Antibody Fv design against an HTH cro/C1-type domain-containing protein

This site asks a binder to cover small nonpolar patches while satisfying the charged side chains and exposed backbone around them. It lies on the short helices and connecting loops of an HTH cro/C1-type domain-containing protein, where any polar group that is buried needs a partner to replace the water it loses. All structures and outcomes here come from computer prediction, and none is measured in an experiment.

Target sequence: MAIRISLDEVMERSGVSVSGLAERIGITAANLSILKNNRARAVRFSTLSAICRELGCQPGDLLRFVPDAEGPQVGGAEDGD

Starting Fv: VH: QVQLVQSGAEVKKPGSSVKVSCKASGGTFNNNHFSWVRQAPGQGLEWMGWITLFSGNANYAQKFQGRVIITADESSNTAYMELNSLKSEDTAVYYCAKPVWTASGKGGKYVYDGFEIWGQGTMVTVSS VL: DIVLTQTPLSLPVSLGDQASISCRSSQSLLDPDGTNWLHWYLQKPGQSPKLLIYKASKRASGVPDRFSGSGSGTDFTLKISRVEAEDLGVYFCSQNLHFNSKTFGAGTKLELK

Predicted structure:
Amino acid sequence: MAIRISLDEVMERSGVSVSGLAERIGITAANLSILKNNRARAVRFSTLSAICRELGCQPGDLLRFVPDAEGPQVGGAEDGD
Amino acid sequence: QVQLVQSGAEVKKPGSSVKVSCKASGGTFNNNHFSWVRQAPGQGLEWMGWITLFSGNANYAQKFQGRVIITADESSNTAYMELNSLKSEDTAVYYCAKPVWTASGKGGKYVYDGFEIWGQGTMVTVSS
Amino acid sequence: DIVLTQTPLSLPVSLGDQASISCRSSQSLLDPDGTNWLHWYLQKPGQSPKLLIYKASKRASGVPDRFSGSGSGTDFTLKISRVEAEDLGVYFCSQNLHFNSKTFGAGTKLELK
Repeated sequence: MAIRISLDEVMERSGVSVSGLAERIGITAANLSILKNNRARAVRFSTLSAICRELGCQPGDLLRFVPDAEGPQVGGAEDGD
Repeated sequence: QVQLVQSGAEVKKPGSSVKVSCKASGGTFNNNHFSWVRQAPGQGLEWMGWITLFSGNANYAQKFQGRVIITADESSNTAYMELNSLKSEDTAVYYCAKPVWTASGKGGKYVYDGFEIWGQGTMVTVSS
Repeated sequence: DIVLTQTPLSLPVSLGDQASISCRSSQSLLDPDGTNWLHWYLQKPGQSPKLLIYKASKRASGVPDRFSGSGSGTDFTLKISRVEAEDLGVYFCSQNLHFNSKTFGAGTKLELK
């Protein structure tokens, strides 16, 4: 996949735990961890919106297109909803 | 230099309200969270809630739910805490705080230093 | 609510002593990603609290290396290898593992004998 996720960096800057963010946005900590670790195959727009609202960021802070790069590993779980 | 400057001390009667301000100045902020913490004289610290400036979402400790209103004005980088129905037990110093991250310049990435700034505190005295 | 219990509540020392302060949590503060959401603050007389140690063991910017934090789960320790006069004051542990649930220990006063 050529799309990379920088949720780990944004969460670190915000001082927010996986447990705390997952509770707030209504998904499991396991599913949020998969997203944080670039293992998700998909993410719902509702989940992106909730993350952006809680962390005070834009979707472009979370997602980056990297042309011709080796993508994240395929086979991650989808986000929990 | 990044600073949080709070409004001045207040003396209030029971049953009234107080609104304390906290202005952030002196830098570029990479997050938009403000927290409020109070400390009664000679006592420990008690977290009251926080707000995200961008979304305006306020979150409150259960103890204060219904009595505290946390708001923000992003254009002036100012957060506000209003505490209603004051009691003598609300006599305390009220602090605002926020995390701050500094850029190191290496490779254009932020270095995560664990940096947090606090306002100077606002003494609120509730007396009959 | 997660309760943090600090011991001792008062710690008299001489300058140059080693000091150790304990914080025990009523629930584990270990997040699924392996992070402990336990922090240490120092409040000097007449001042706002200042962050010393975050995530159990990381020193905040500008904090001398004589301060160290350790522990995981429910038991945490702050150590000062050689106490200096500027280290006197009240030390608080704090946790913010869950949203809307940030709490503090009652504090440990580090004071001269």

Binder residues are marked HC (heavy chain) or LC (light chain), and unmarked residues belong to the target. Numbering is sequential along each chain and follows no antibody scheme. Each step is made on, and compared with, the best design so far, called the baseline.

Step 1. LC Asp31→His with LC Asp33→Trp sends computed binding sharply down. In the baseline, these CDR-L1 aspartates both lie against Val18. LC Asp31 hydrogen-bonds to the Val18 and Ser19 backbone and the Ser19 side chain, while LC Asp33 forms a salt bridge with Lys36. The variant has no reliable docked structure. Lost charge and added bulk are both plausible causes, at either position.

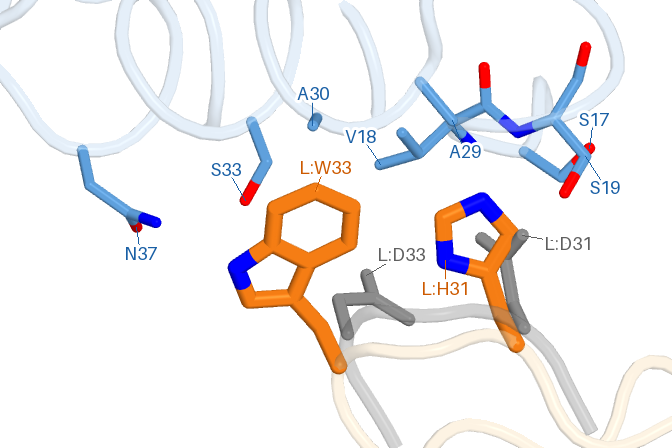
LC Asp31→His and LC Asp33→Trp laid onto the baseline pose near Val18, Ser19 and Ala29, with old side chains gray, new ones orange and target residues blue. Only one of the repeated predictions is pictured each time, with dashes for its possible hydrogen bonds; the description keeps to bonds found in a majority of the models.

Step 2. With LC Asp31→Gln alone, predicted affinity falls, and the binder's placement is again uncertain. Val18 and Ser19 begin a helix, where free backbone NH groups suit a short, negatively charged acceptor. Glutamine can hydrogen-bond, but it is longer and neutral, so it probably caps this helix end less well.

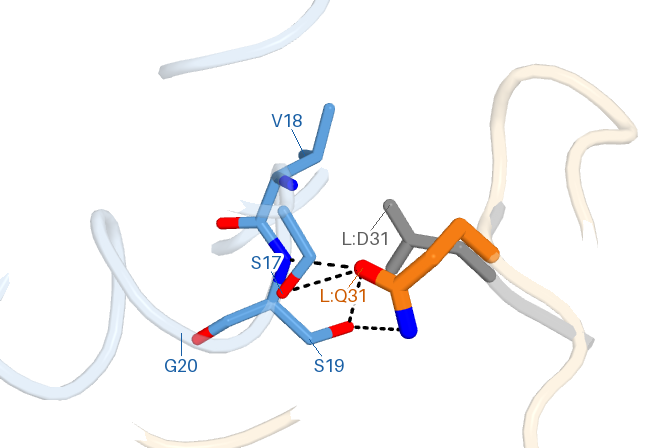
LC Asp31→Gln beside Ser17, Val18, Ser19 and Gly20.

Step 3. HC Asn57→Gln plus HC Trp101→Arg leaves computed binding essentially unchanged. In CDR-H3, the tryptophan rests against Glu12 and Arg13, whereas the arginine keeps contact with Arg13 and hydrogen-bonds to its backbone. HC residue 57, in CDR-H2, trades a faint touch on Arg53 and Glu54 for one on Arg24. The new bond may make up for the lost ring surface. Neither mutation is kept.

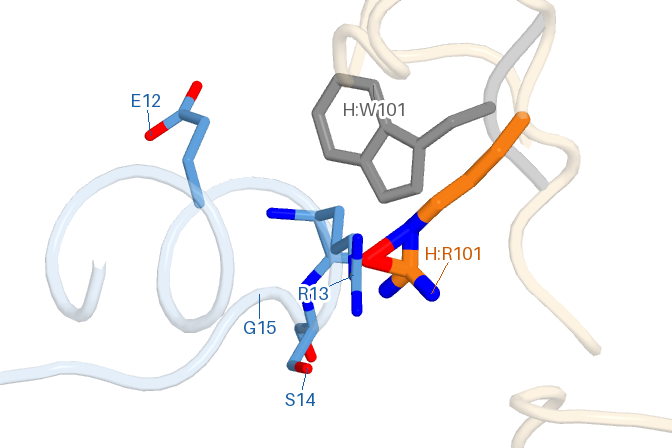
HC Trp101→Arg near Glu12, Arg13, Ser14 and Gly15.

Step 4. Combining HC Trp101→Asn and LC Asp31→His gives a much poorer predicted binder, with no dependable pose. Asparagine offers little surface to lay against Glu12 and Arg13, and histidine removes the carboxylate at the helix end. Step 2 suggests that losing the aspartate is harmful by itself, so the cost of the HC mutation is unknown.

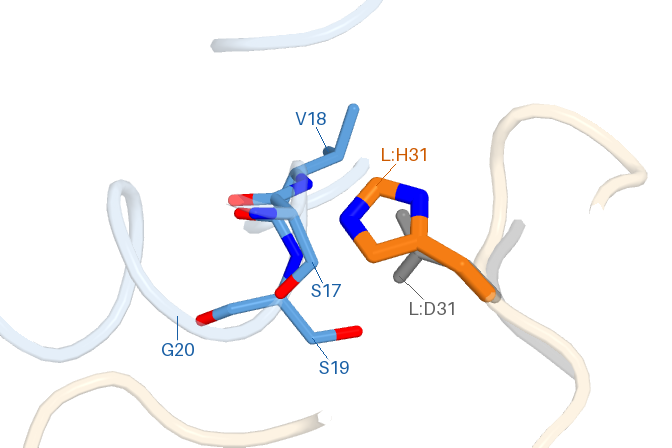
LC Asp31→His laid onto the baseline pose beside Ser17, Val18 and Ser19.

Step 5. LC Asp31→Tyr lowers predicted affinity steeply, and the model cannot place the binder with confidence. A large neutral ring is unlikely to reproduce the aspartate's close hydrogen bonds to Val18 and Ser19. The results with glutamine, histidine and tyrosine all fit a need for a compact anion here.

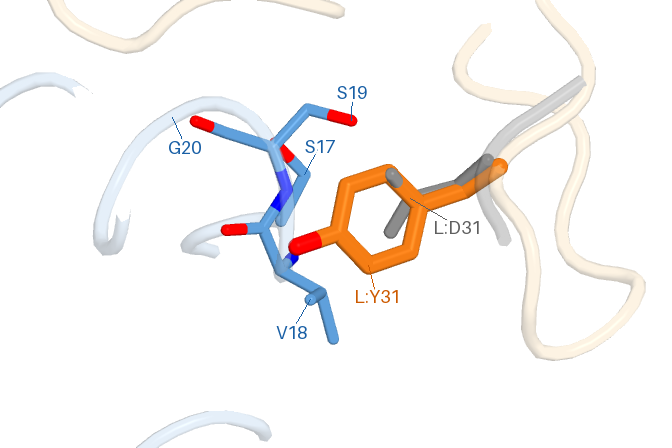
LC Asp31→Tyr laid onto the baseline pose beside Ser17, Val18 and Ser19.

Step 6. After HC Asn57→Ser and LC Asp33→Leu, computed binding goes far down. No trustworthy complex remains to inspect. Leucine could in principle cover Val18, but it cannot pair with Lys36. Since HC Asn57 only grazes the target in the baseline, the missing salt bridge is the likelier cause, though the two mutations are not separated.

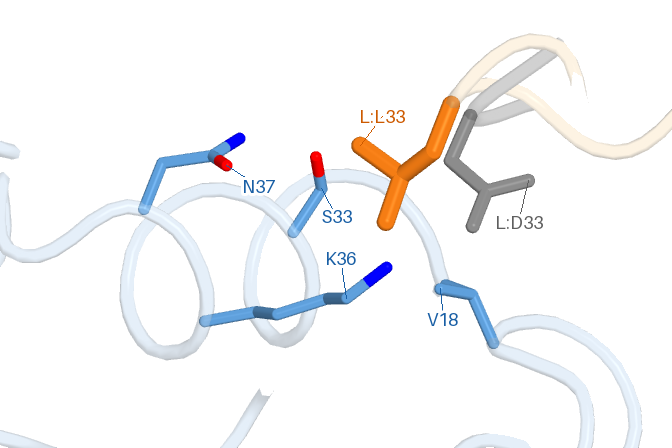
LC Asp33→Leu laid onto the baseline pose near Val18, Ser33, Lys36 and Asn37.

Step 7. HC Val111→Ser together with LC Phe99→Leu makes a better predicted binder. The CDR-L3 leucine covers Val16, Gly20 and Arg24 just as the phenylalanine does, and HC residue 111 has no persistent target contact in either form. Leucine may fit this patch more comfortably, or serine may influence CDR-H3 indirectly, but the contacts do not say which. Both mutations enter the baseline.

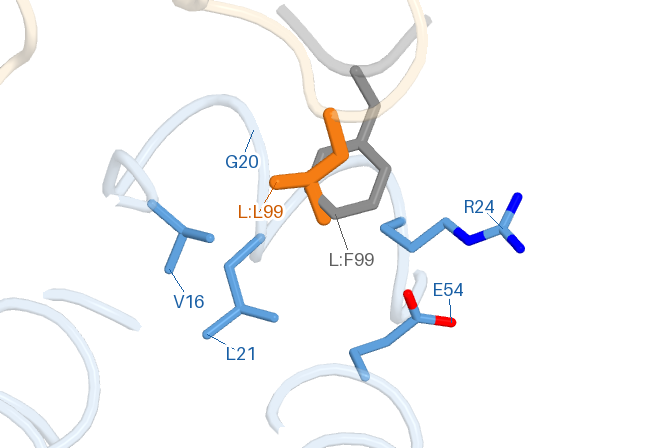
LC Phe99→Leu among Val16, Gly20, Leu21 and Arg24.

Step 8. HC Asn31→Thr makes no appreciable difference to predicted affinity. This CDR-H1 position goes from brushing Arg13 to sitting against it, perhaps through the threonine methyl group. The closer contact brings no evident benefit, and the baseline keeps asparagine.

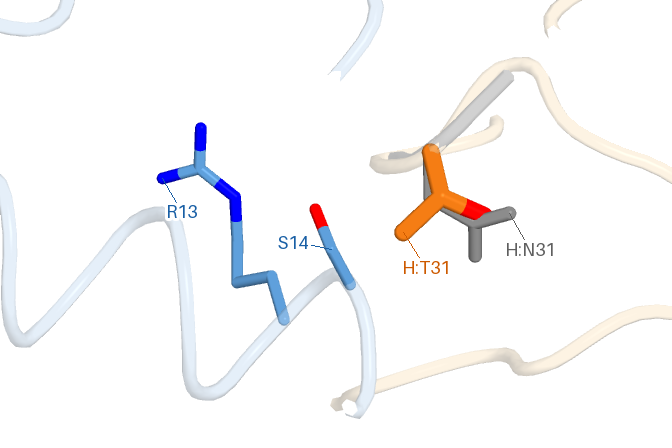
HC Asn31→Thr next to Arg13 and Ser14.

Step 9. When LC Trp37→Tyr is paired with LC Leu99→Met, predicted affinity falls heavily. The framework tryptophan lies across the Gly15, Val16 and Ser17 loop, and the leucine meets Val16 as well. A smaller ring and a more flexible chain could together loosen the grip on this loop. Without a credible pose for the variant, that remains an inference.

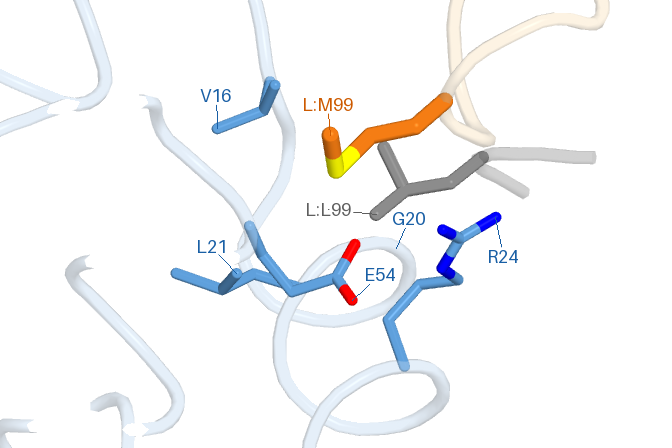
LC Leu99→Met near Val16, Gly20, Leu21 and Arg24.

Step 10. LC Pro32→Val raises computed binding. The proline, between the CDR-L1 aspartates, only skims Ser19 and Ala29, while valine settles against Val18 and Ala29. A small branched hydrocarbon suits those nonpolar neighbors, and removing proline may also let the loop adjust. Elsewhere, the HC Asn30 backbone gains a hydrogen bond to Arg13. The valine is carried forward.

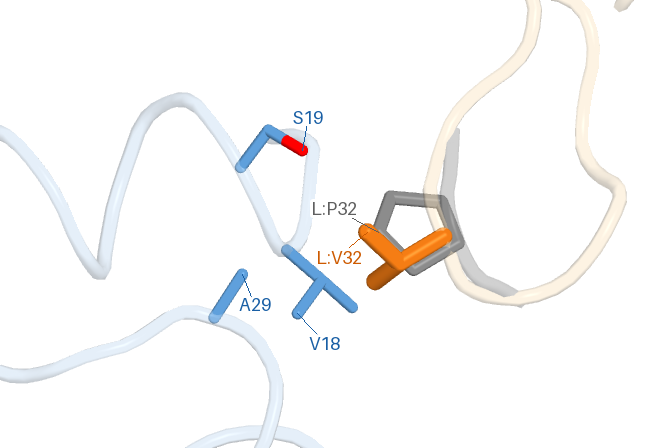
LC Pro32→Val beside Val18, Ser19 and Ala29.

Step 11. HC Thr52→Val, HC Phe54→Leu and LC Trp37→His together produce a far poorer predicted binder. In the baseline, the threonine contacts Gly56, the phenylalanine spans Gly56, Cys57 and Gln58, and the tryptophan covers the loop around Val16. The variant, which has no reliable binding geometry, gives up a hydroxyl and aromatic surface on both loops. As in step 9, a smaller ring at LC residue 37 accompanies a large loss without being isolated as its cause.

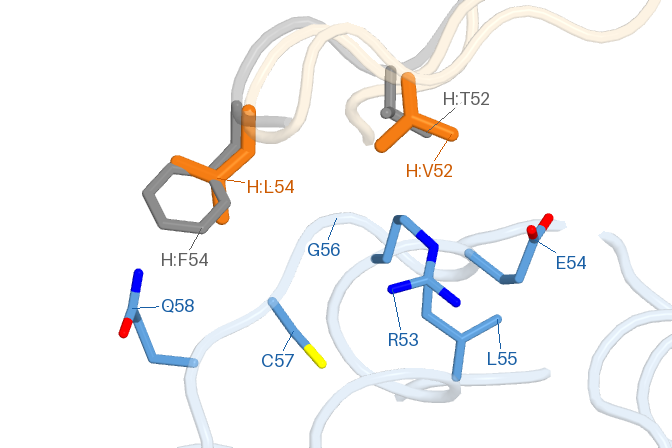
HC Phe54→Leu and HC Thr52→Val near Glu54, Gly56, Cys57 and Gln58.

Step 12. With HC Ala103→Leu and LC Lys102→Tyr, computed binding goes down. Neither original residue holds a steady contact with the target, and of the replacements only the tyrosine reaches it, lightly, at Gly15. HC Thr52 gains contact with Leu55 while HC Phe54 loses Cys57. The added bulk may shift the loops, but the contacts offer no clear explanation.

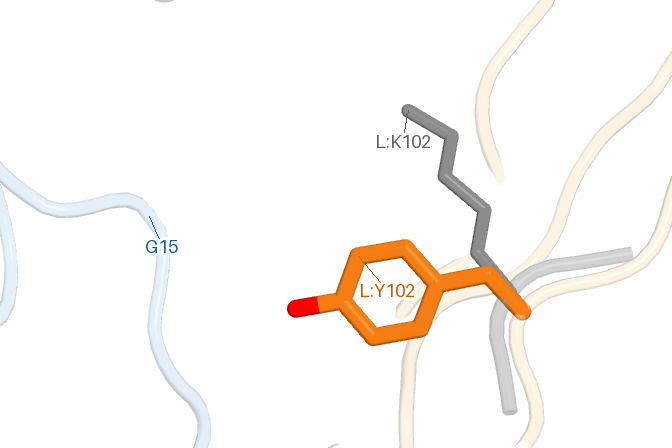
LC Lys102→Tyr near Gly15.

Step 13. The combination of HC Ser55→Gly, LC Tyr54→Asn and LC Leu99→Met cuts predicted affinity by a wide margin. Glycine gives up the serine's packing and hydrogen bond to the Arg53 backbone, and merely brushes Gly56. Methionine keeps the leucine's contacts and adds Glu54, while LC residue 54 has no lasting contact before or after.

Other residues shift too. HC Asn32 loses its bond to the Gly56 backbone, and HC His33 exchanges packing on Ser14 and Leu55 for a bond to the Ser14 backbone. HC Trp101 gains contact with Glu9 and a bond to Glu12. A weaker hold around Arg53 to Gly56 may outweigh these gains, although methionine is also common to this step and step 9.

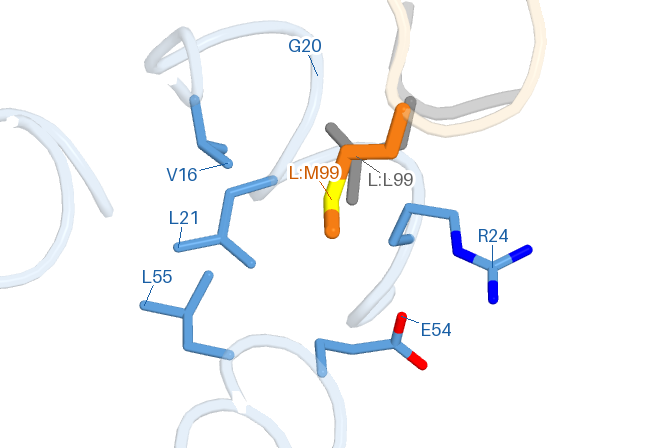
LC Leu99→Met among Val16, Gly20, Leu21, Arg24 and Glu54.

Step 14. For HC Thr52→Asn, predicted affinity falls. Threonine sits against Gly56, whereas asparagine makes only glancing contact with Glu54, Leu55 and Gly56. Nearby HC Phe54 also loses Cys57 and Gln58. The compact, branched threonine probably helps seat CDR-H2 against this target loop.

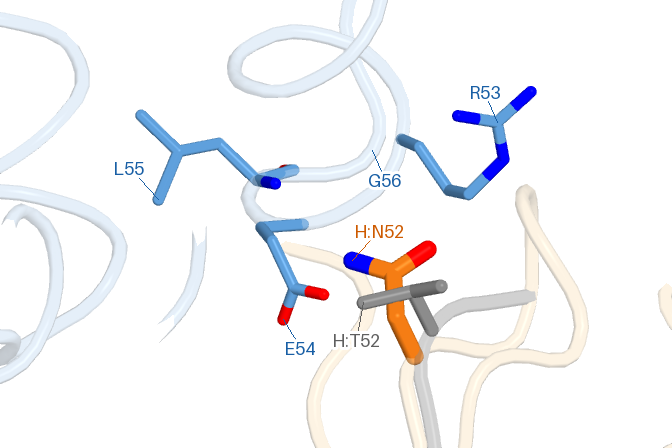
HC Thr52→Asn near Glu54, Leu55 and Gly56.

Step 15. HC Asn31→Thr, now on the baseline containing LC Val32, leaves computed binding about level. Both side chains rest against Arg13, so the position seems to accept either small polar residue. The baseline is unchanged.

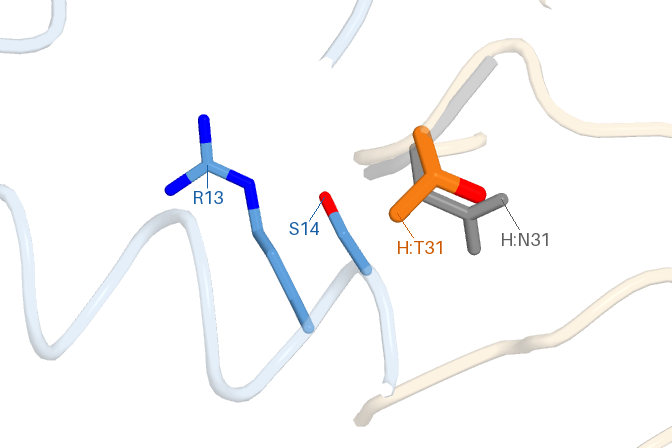
HC Asn31→Thr beside Arg13 and Ser14.

Step 16. With HC Asn31→Thr, HC Asn32→Pro and HC Asn57→Ser, computed binding goes up. HC Asn57 by now contacts Arg53 and hydrogen-bonds to Glu54, while serine bonds to both Arg24 and Glu54, as suits a hydroxyl that can accept and donate. Proline replaces a hydrogen bond to the Gly56 backbone with packing on that residue, and the new threonine only grazes Arg13. HC Thr52 trades its Gly56 contact for a bond to the Glu54 backbone. The HC Asn30 bond to Arg13 and the HC Phe54 contact with Cys57 disappear.

Because HC Asn31→Thr is neutral alone, the proline and serine are the likelier contributors, though neither is isolated. Serine's presence here also points further toward LC Asp33→Leu as the problem in step 6. All three mutations join the baseline.

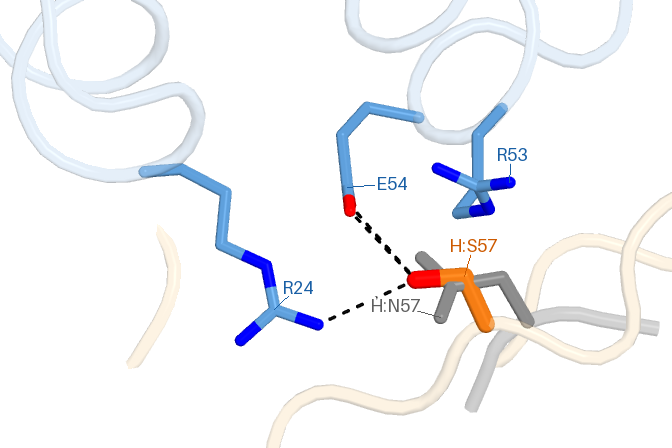
HC Asn57→Ser near Arg24, Arg53 and Glu54.

Step 17. HC Tyr112→His yields a comparable predicted binder. The CDR-H3 tyrosine lies against Glu12 and Arg13, while the smaller histidine just reaches Glu9 and Glu12. That packing apparently contributes little, and the baseline retains tyrosine.

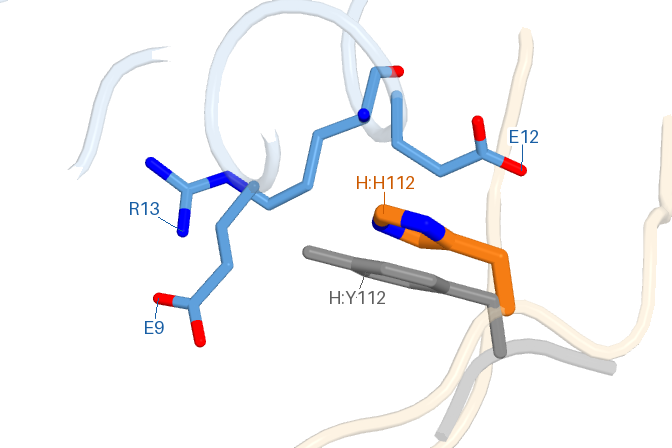
HC Tyr112→His near Glu9, Glu12 and Arg13.

The best design is the baseline from step 16, a far better predicted binder than the starting Fv, with a confidently modelled interface. It carries HC Asn31→Thr, HC Asn32→Pro, HC Asn57→Ser, HC Val111→Ser, LC Pro32→Val and LC Phe99→Leu.

Final Fv: VH: QVQLVQSGAEVKKPGSSVKVSCKASGGTFNTPHFSWVRQAPGQGLEWMGWITLFSGSANYAQKFQGRVIITADESSNTAYMELNSLKSEDTAVYYCAKPVWTASGKGGKYSYDGFEIWGQGTMVTVSS VL: DIVLTQTPLSLPVSLGDQASISCRSSQSLLDVDGTNWLHWYLQKPGQSPKLLIYKASKRASGVPDRFSGSGSGTDFTLKISRVEAEDLGVYFCSQNLHLNSKTFGAGTKLELK

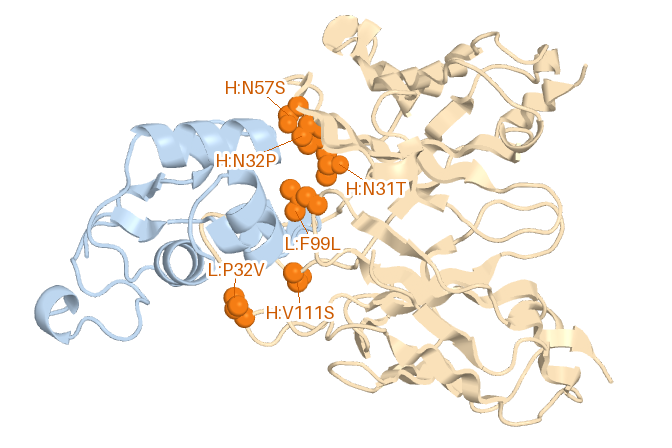
The whole final complex, with the target pale blue, the binder pale orange and side chains that differ from the start as orange spheres.

On the LC side, the predictions favor aspartate at LC residue 31 to cap the helix at Val18 and Ser19, beside a small hydrophobe, LC Val32, against Val18 and Ala29. Single mutations support both choices. Combined mutations suggest keeping LC Asp33 opposite Lys36, the broad ring of LC Trp37 over Gly15 to Ser17, and LC Leu99 on Val16, Gly20, Leu21 and Arg24.

On the HC side, the predictions favor small hydroxyl side chains. HC Thr52 and HC Ser55 bond to the backbone of Glu54 and Arg53 respectively, and HC Ser57 links Arg24 and Glu54, with HC Pro32 against Gly56. Only the threonine is tested alone. HC residues 31, 101 and 112, around Glu12 and Arg13, appear to tolerate some variation. The changes to avoid, by these predictions, are neutral replacements for the CDR-L1 aspartates and asparagine at HC residue 52. Smaller rings at LC residue 37, methionine at LC residue 99 and glycine at HC residue 55 are also suspect, though each appears only alongside other mutations.